Student: The target is the ribonuclease P protein component from Prevotellaceae: MFPLRVVYLLTDQPDGDLQHVVPVKMMVSVSKRHFKRAVKRNRVKRQVREAYRQNKEIVVSSMADSPNRQLLLGFIWMSDELHDTDTVERSMQVLLKRVADKL

The starting nanobody, numbered sequentially along its chain, is: QVQLAESGGGLVQPGGSLRLSCSASGGDFGWYEFGWYRQAPGKQRELVASIFGLGGSYTNYADSVKGRFTISRDNVEKRVYLEMNNLKPEDTAVYYCNAELNDDEYWGQGTQVTVSS

The predicted pose of the binder on its target:
């Protein structure tokens, strides 16, 4: 969902001890090809992380049925331009729902 | 806490080929986005190619290297490669391996590639 793409991986949590591992971990990639200035890339990363934080329950709730697994999410910025917070949040919601449907 | 080491640089004639290798130690290799950057004398460091983590299905290339260079990763050996074909004098630079995860960024020390007749 423009301006974001998502890739994901389900992995088994380590066997054995009680773990402090969260059910979902995420990362954000903003290529230097889109923005040569680190300030813009870091602004986009913060914007995407905040959109995730506000919407992460969409996938965290789906992981309740898979306590022995961890979901790894990668969000990839696809635009040569900045986008407003509402646009990024709508994209995040769509992507998280698509991931949750496949869990 | 990720350490990167490049190898495979050298002197090659125009039209030749080289394969750069970057070994990564420490951290969770599968999470990292890896990239190859280059810096020619008197120029700013530029992205050449990058490969996203989590299975490595998403890649980016600079326009100047598309069709000639291929980035790949080996999650078992924890290595990232740059296959460079049809090399040109303008490809002469120090090539750096880069690893990025969230706000963390790591660089190797670089390997020299020289394309000269």
């Amino acid at each position: 969902m423009f301006p974001l793409r998502v890739v994901y991986l389900l992995t088994d949590q380590p066997d054995g001890d009680l773990q402090h591992v969260v059910p979902v971990k995420m990362m954000v990639s903003v290529s230097k090809r889109h923005f040569k200035r680190a300030v813009k890339r870091n602004r986009v990363k913060r914007q995407v992380r905040e959109a995730y934080r506000q919407n992460k329950e969409i996938v965290v709730s789906s992981m309740a049925d898979s306590p022995n697994r961890q979901l790894l999410l990668g969000f990839i910025w696809m635009s040569d331009e900045l986008h407003d917070t509402d646009t990024v949040e709508r994209s995040m919601q769509v992507l998280l729902k698509r991931v949750a449907d496949k869990l | 806490q990720v350490q990167l080491a490049e190898s495979g640089g050298g002197l090659v004639q125009p039209g030749g080929s080289l394969r750069l290798s970057c070994s990564a130690s420490g951290g969770d290799f599968g999470w990292y986005e890896f990239g190859w950057y280059r810096q020619a004398p008197g120029k700013q460091r530029e992205l050449v190619a990058s490969i996203f983590g989590l299975g490595g299905s998403y890649t980016n290339y600079a326009d100047s290297v598309k069709g000639r260079f291929t980035i790949s990763r080996d999650n078992v050996e924890k290595r990232v490669y740059l296959e460079m074909n049809n090399l040109k004098p303008e490809d002469t630079a120090v090539y750096y391996c880069n690893a990025e995860l969230n706000d963390d960024e790591y660089w190797g020390q670089g390997t020299q590639v020289t394309v000269s007749s």

Tutor: The structures and binding effects here are a model's presumably reasonable guesses, and none is a measurement.

Student: What does G30I+S50D do to the nanobody?

Tutor: It gives a better predicted binder, which becomes the current lead. The starting design has no reliable docked position, whereas this candidate does. Its I30, in CDR1, grazes target L72, and its D50, in CDR2, grazes target S31 and K32. Such faint contacts explain little, and neither substitution can be credited alone.

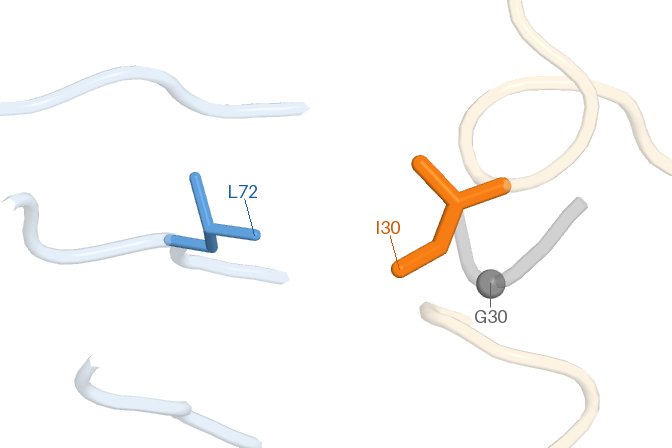
G30I near target L72, with the old side chain gray, the new one orange and target residues blue. The close-ups each come from a single predicted structure, whose polar contacts are dashed; some don't hold up in repeat predictions, and the text doesn't count them.

Student: What about Y58F, in CDR2?

Tutor: It scores level with the current lead and is not kept. Binder Y58 rests against target I76, and phenylalanine keeps that contact while adding target R5. The hydroxyl seems to matter little at this stage.

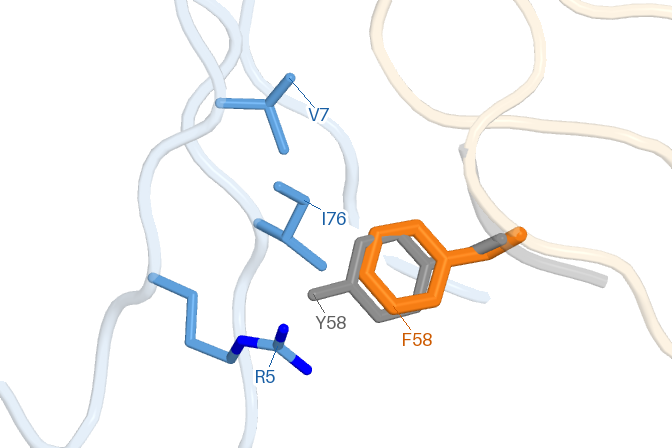
Y58F with target R5, V7 and I76.

Student: And D50S+L54F+S57V?

Tutor: The calculation disfavors it. Binder position 50 loses its light hold on the target, while 57 stays against target V7. Binder L54 lies on target strand residues M27, L72, L73 and G74, and phenylalanine trades G74 for L9. Binder F52 changes partners, and binder G53 loses its backbone hydrogen bond to target S29. Any of the three substitutions could be responsible.

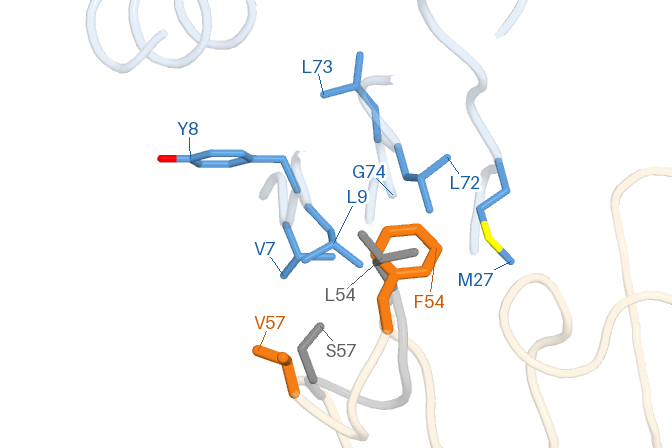
L54F and S57V near target V7, L9, M27 and L72, with the old binder laid onto the new pose.

Student: How does D103N, in CDR3, fare?

Tutor: It outperforms the current lead in silico and replaces it. Aspartate and asparagine both just brush N42 on a target helix, so the local contacts don't explain the gain. Elsewhere, binder L54 adds a contact with target V7.

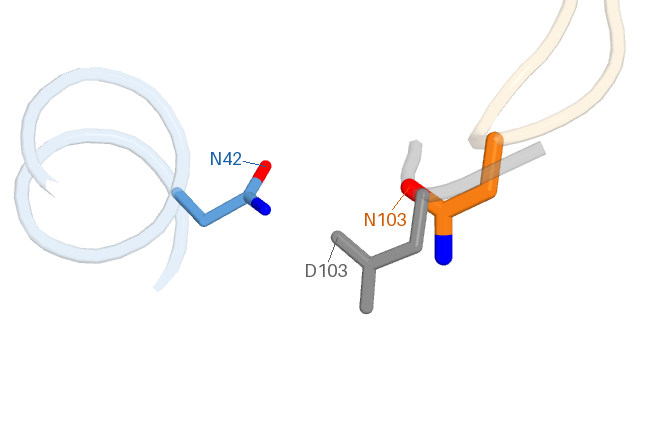
D103N beside target N42.

Student: What happens with L54D?

Tutor: This is a far poorer predicted binder, with no dependable pose. Binder L54 sits among target V7, L9, M27, L72, L73 and G74. A carboxylate would probably have to shed water there with no polar side chain to compensate.

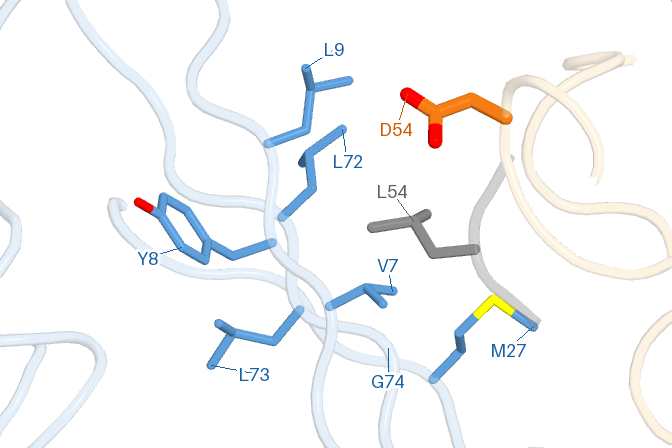
L54D near target V7, L9, M27 and L72, with the variant laid onto the earlier design's pose.

Student: And L54F+N103W?

Tutor: It scores below the current lead. Binder F54 gains target Y8 but loses M27 and G74, while binder W103 spreads over target N42, K45 and R46. Binder Y37 also loses a hydrogen bond to target K32, though binder D50 gains one to target S31. The larger rings bring no overall predicted benefit, and this pair can't show which is at fault.

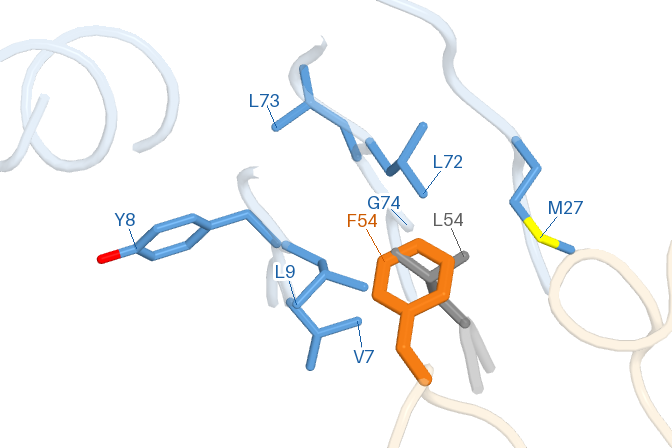
L54F with target V7, Y8, L9, M27, L72, L73 and G74.

Student: What does L54M give?

Tutor: It is computed to be strongly unfavorable, and the model can no longer place the binder with confidence. Methionine is nonpolar too, so hydrophobicity alone seems insufficient. The target's patch around V7, L9 and L72 may suit leucine's branched shape better than a longer, more flexible chain.

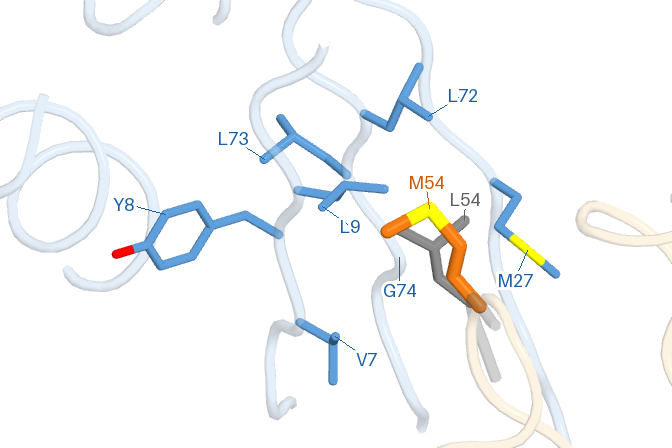
L54M with target V7, L9, M27, L72 and their neighbors.

Student: What about the adjacent position, with G53F?

Tutor: The calculation favors it, making it the current lead. Binder G53 offers a backbone hydrogen bond to target S29, whereas phenylalanine lies across target V7, M27, S29, G74 and I76. The ring plausibly covers strand surface that glycine cannot. The pose also shifts: binder I30 meets target L9, binder W31 meets target L73, and binder D50 forms a salt bridge with target R33. Some contacts go, including binder Y37's hydrogen bond to target K32.

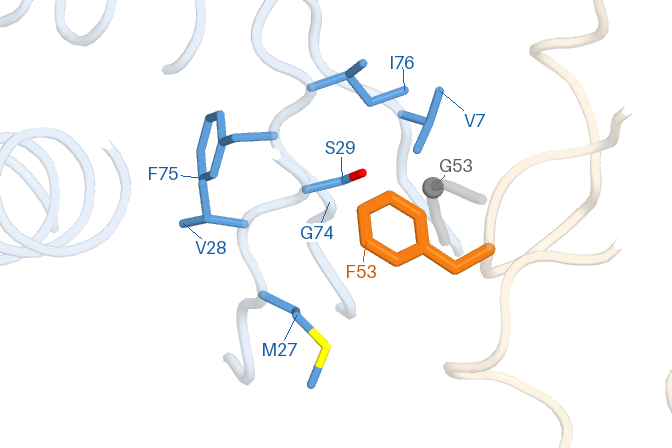
G53F with target V7, M27, S29, G74 and I76.

Student: How does L54F do alone in this pose?

Tutor: It underperforms badly in silico. The ring keeps leucine's contacts with target V7, Y8, L72 and L73 and adds L9 and G74. However, binder I30 leaves target L9, and binder W31 leaves target L73. The extra bulk may displace CDR1, and a new hydrogen bond from binder N103 to target K45 does not make up the loss.

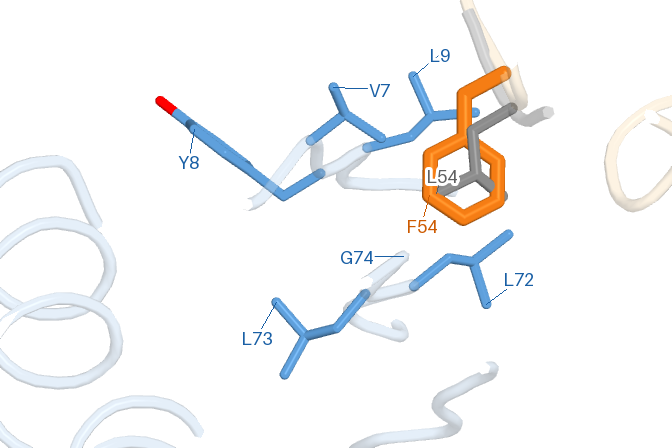
L54F with target V7, Y8, L9, L72, L73 and G74.

Student: And E33T+F52Y+Y58E?

Tutor: This candidate scores above the current lead and takes over. In CDR1, binder position 33 gives up its hydrogen bond to target S29. Binder Y52 keeps phenylalanine's contacts with target S29 and I76 and adds a hydrogen bond to target R33. Binder E58 loses target M78, keeps I76, gains V7 and forms a salt bridge with R5. This comparison can't divide the credit.

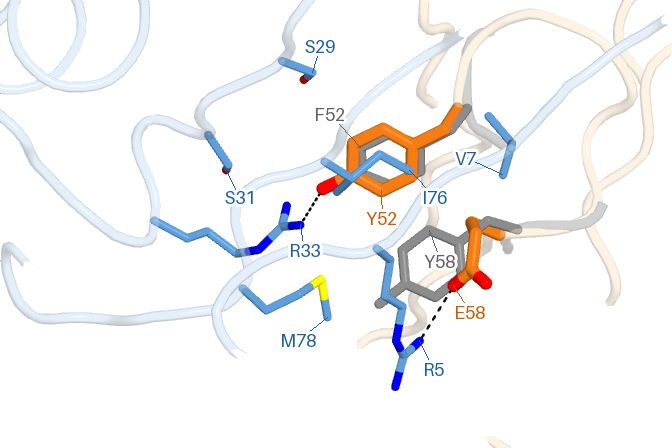
Y58E and F52Y with target R5, S29, R33 and I76.

Student: What does N103W do by itself?

Tutor: It makes a poorer predicted binder. Binder N103 now hydrogen-bonds to target N42 and K45, and tryptophan merely leans against them. This polar helix face probably prefers polar partners. Binder L54 also loses target L73.

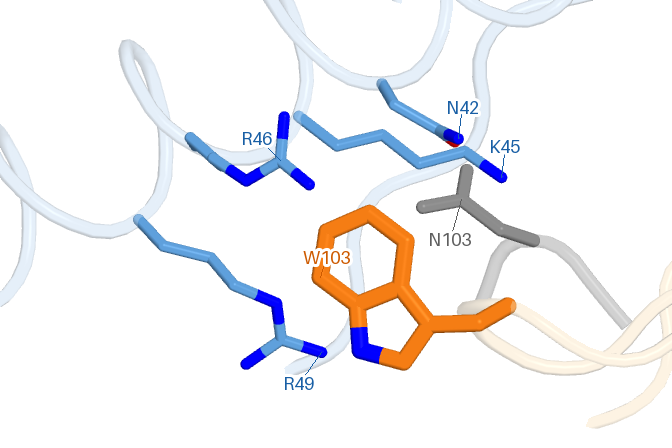
N103W near target N42 and K45, with the old binder laid onto the new pose.

Student: And the reversal, E58Y?

Tutor: It is computed to be favorable and is carried forward. The salt bridge disappears, but binder Y58 lies against target R5, I76 and M78. A flat ring covering an arginine and nonpolar side chains seems worth more here than the charge pair. The previous gain therefore appears to come from E33T, F52Y or both.

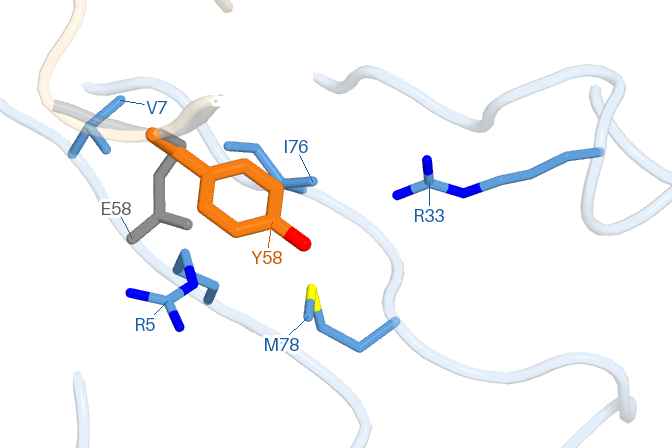
E58Y with target R5, V7, I76 and M78.

Student: What about I30M+L54T+G55S?

Tutor: It scores far below the current lead. Binder M30 only skims target L9, where isoleucine sits firmly, and binder S55 loses glycine's faint contact with that residue. Binder T54 keeps only target V7, dropping Y8, L9, L72 and L73. Binder N103's hydrogen bonds go too. The thinner nonpolar coverage is a likely cause, though no substitution is isolated.

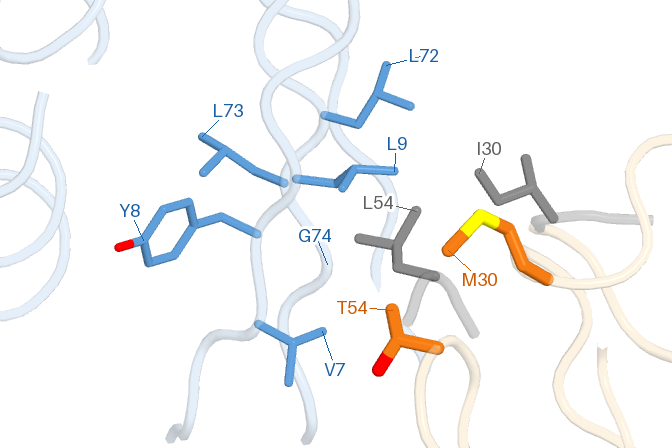
L54T and I30M with target V7, Y8, L9, L72 and L73.

Student: How does W31A+Y58L compare?

Tutor: The calculation strongly disfavors it. Binder W31 spans target K25, M26, M27, L72 and L73, while alanine scarcely reaches M27. Binder L58 holds target R5 and I76 but not M78. Removing the broad indole looks costly, although both aromatic side chains go at once, so their shares are unknown.

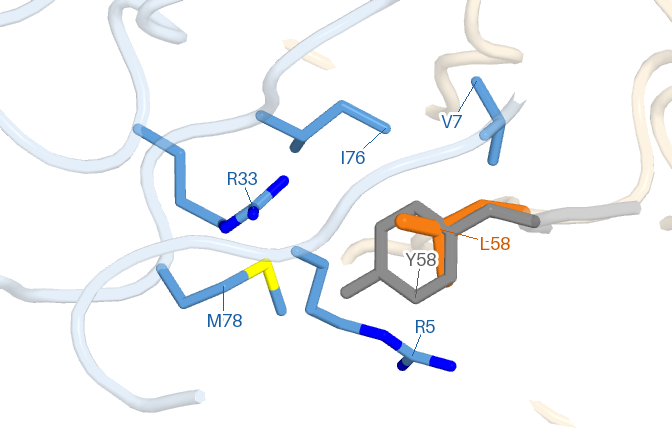
Y58L with target R5, V7, I76 and M78.

Student: What does L54F do on the current lead?

Tutor: It underperforms in silico. Phenylalanine adds target G74 to leucine's partners, and binder E100 gains a salt bridge with target K45. But binder I30 again loses target L9, and binder W31 loses target L73. The repeated pattern supports the idea that a ring here crowds out its neighbors.

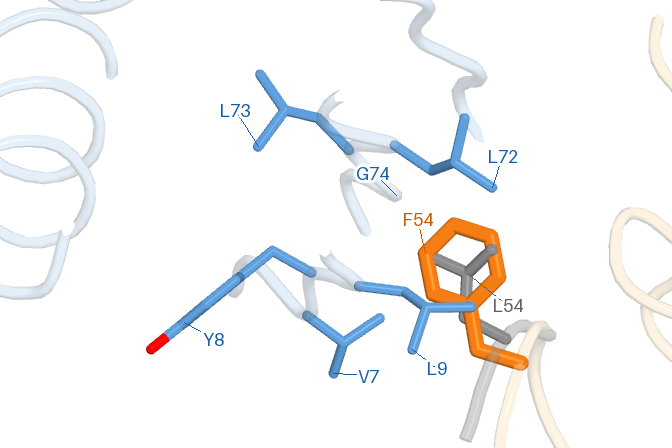
L54F among target V7, Y8, L9, L72, L73 and G74.

Student: And N103E?

Tutor: Predicted binding is about unchanged, so asparagine stays. Binder N103's hydrogen bonds to target R41, N42 and K45 give way to salt bridges with R41 and K45. The trade looks even. Since the shorter aspartate scored below asparagine in an earlier pose, negative charge is no automatic advantage here.

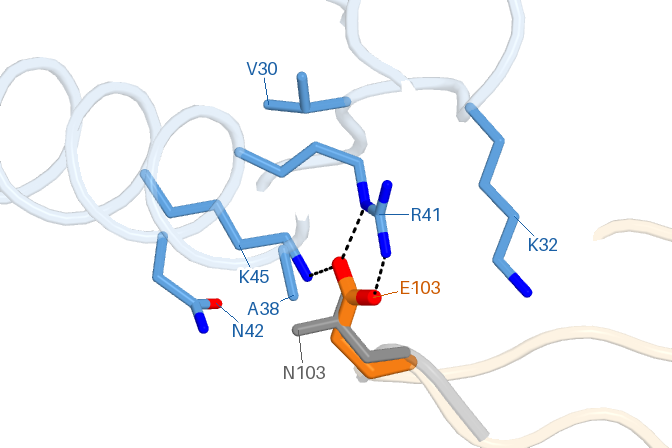
N103E with target R41, N42 and K45.

Student: What comes of G55P?

Tutor: It is a much poorer predicted binder. Proline presses on target L9, which glycine only brushes, but binder I30 and L54 both lose L9, and binder F53 loses target I76. Proline's rigid backbone may distort the CDR2 loop that positions F53 and L54.

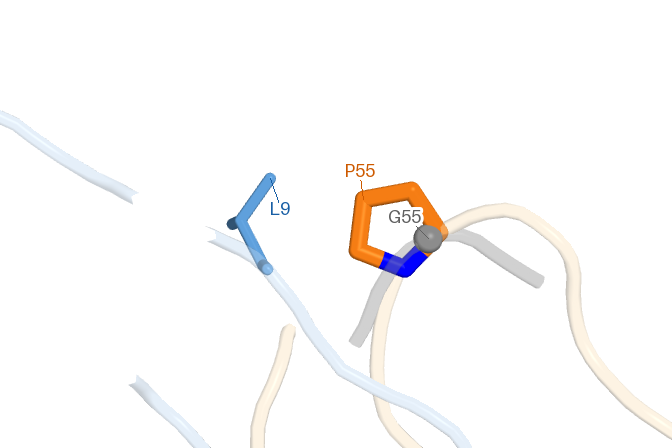
G55P beside target L9.

Student: What about Y58K?

Tutor: It is computed to be unfavorable. Lysine still reaches target R5, I76 and M78, as tyrosine does, but it brings a positive charge close to R5. Repulsion and the loss of the flat ring are both plausible costs.

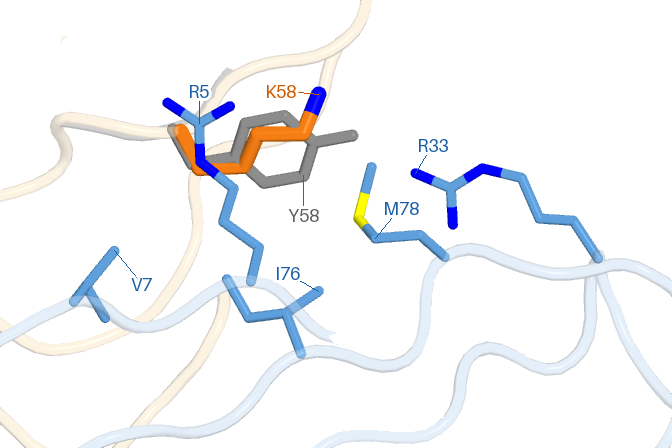
Y58K with target R5, I76 and M78.

Student: And Y52M+Y58F+L101Y?

Tutor: It scores far below the current lead. Binder M52 keeps target I76 but loses S29, and binder F58 trades target M78 for V7. In CDR3, binder Y101 contacts target M27 just as leucine does. Y58F was neutral earlier, which casts suspicion on the other two, but the pose has shifted since then. These modest contact changes don't explain so large a drop.

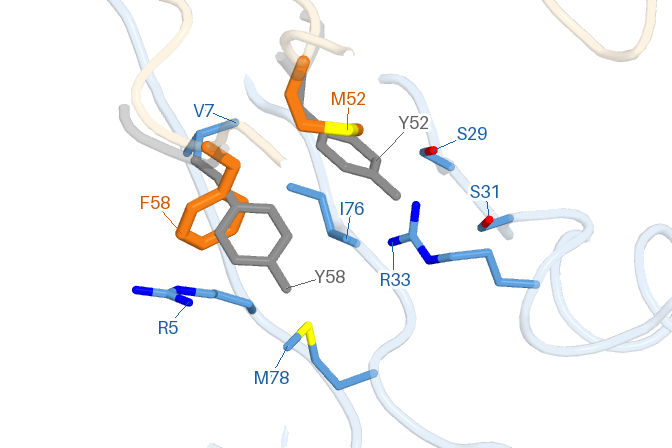
Y58F and Y52M with target R5, V7, S29, I76 and M78.

Student: Which design is best overall?

Tutor: The current lead, which carries G30I+E33T+S50D+F52Y+G53F+D103N. It is a far better predicted binder than the start, and its interface is modelled with confidence: QVQLAESGGGLVQPGGSLRLSCSASGGDFIWYTFGWYRQAPGKQRELVADIYFLGGSYTNYADSVKGRFTISRDNVEKRVYLEMNNLKPEDTAVYYCNAELNNDEYWGQGTQVTVSS

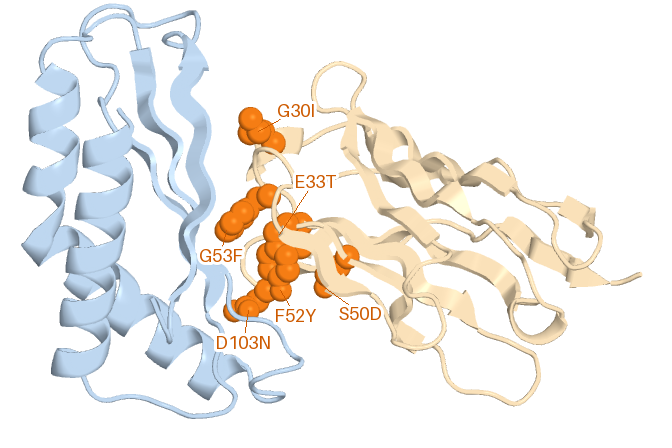
The whole final complex, with the target pale blue, the binder pale orange and side chains that differ from the start as orange spheres.

Student: What does this target want from a binder?

Tutor: The predictions favor close nonpolar coverage of its strands. On the binder, that means F53 over target V7, M27 and I76, and L54 against target V7, L9, L72 and L73. An aromatic ring at binder 58, here tyrosine, suits target R5, I76 and M78. Binder I30, W31, Y52 and L101 extend the coverage, though none is tested alone.

At the edge, the predictions favor asparagine or glutamate at binder 103, facing the target helix at R41 and K45, while binder E105 pairs with target K32. They disfavor aspartate, methionine or phenylalanine at binder 54, proline in place of glycine at 55, lysine at 58 and tryptophan at 103. Above all, they warn against side chains that gain contacts at their neighbors' expense.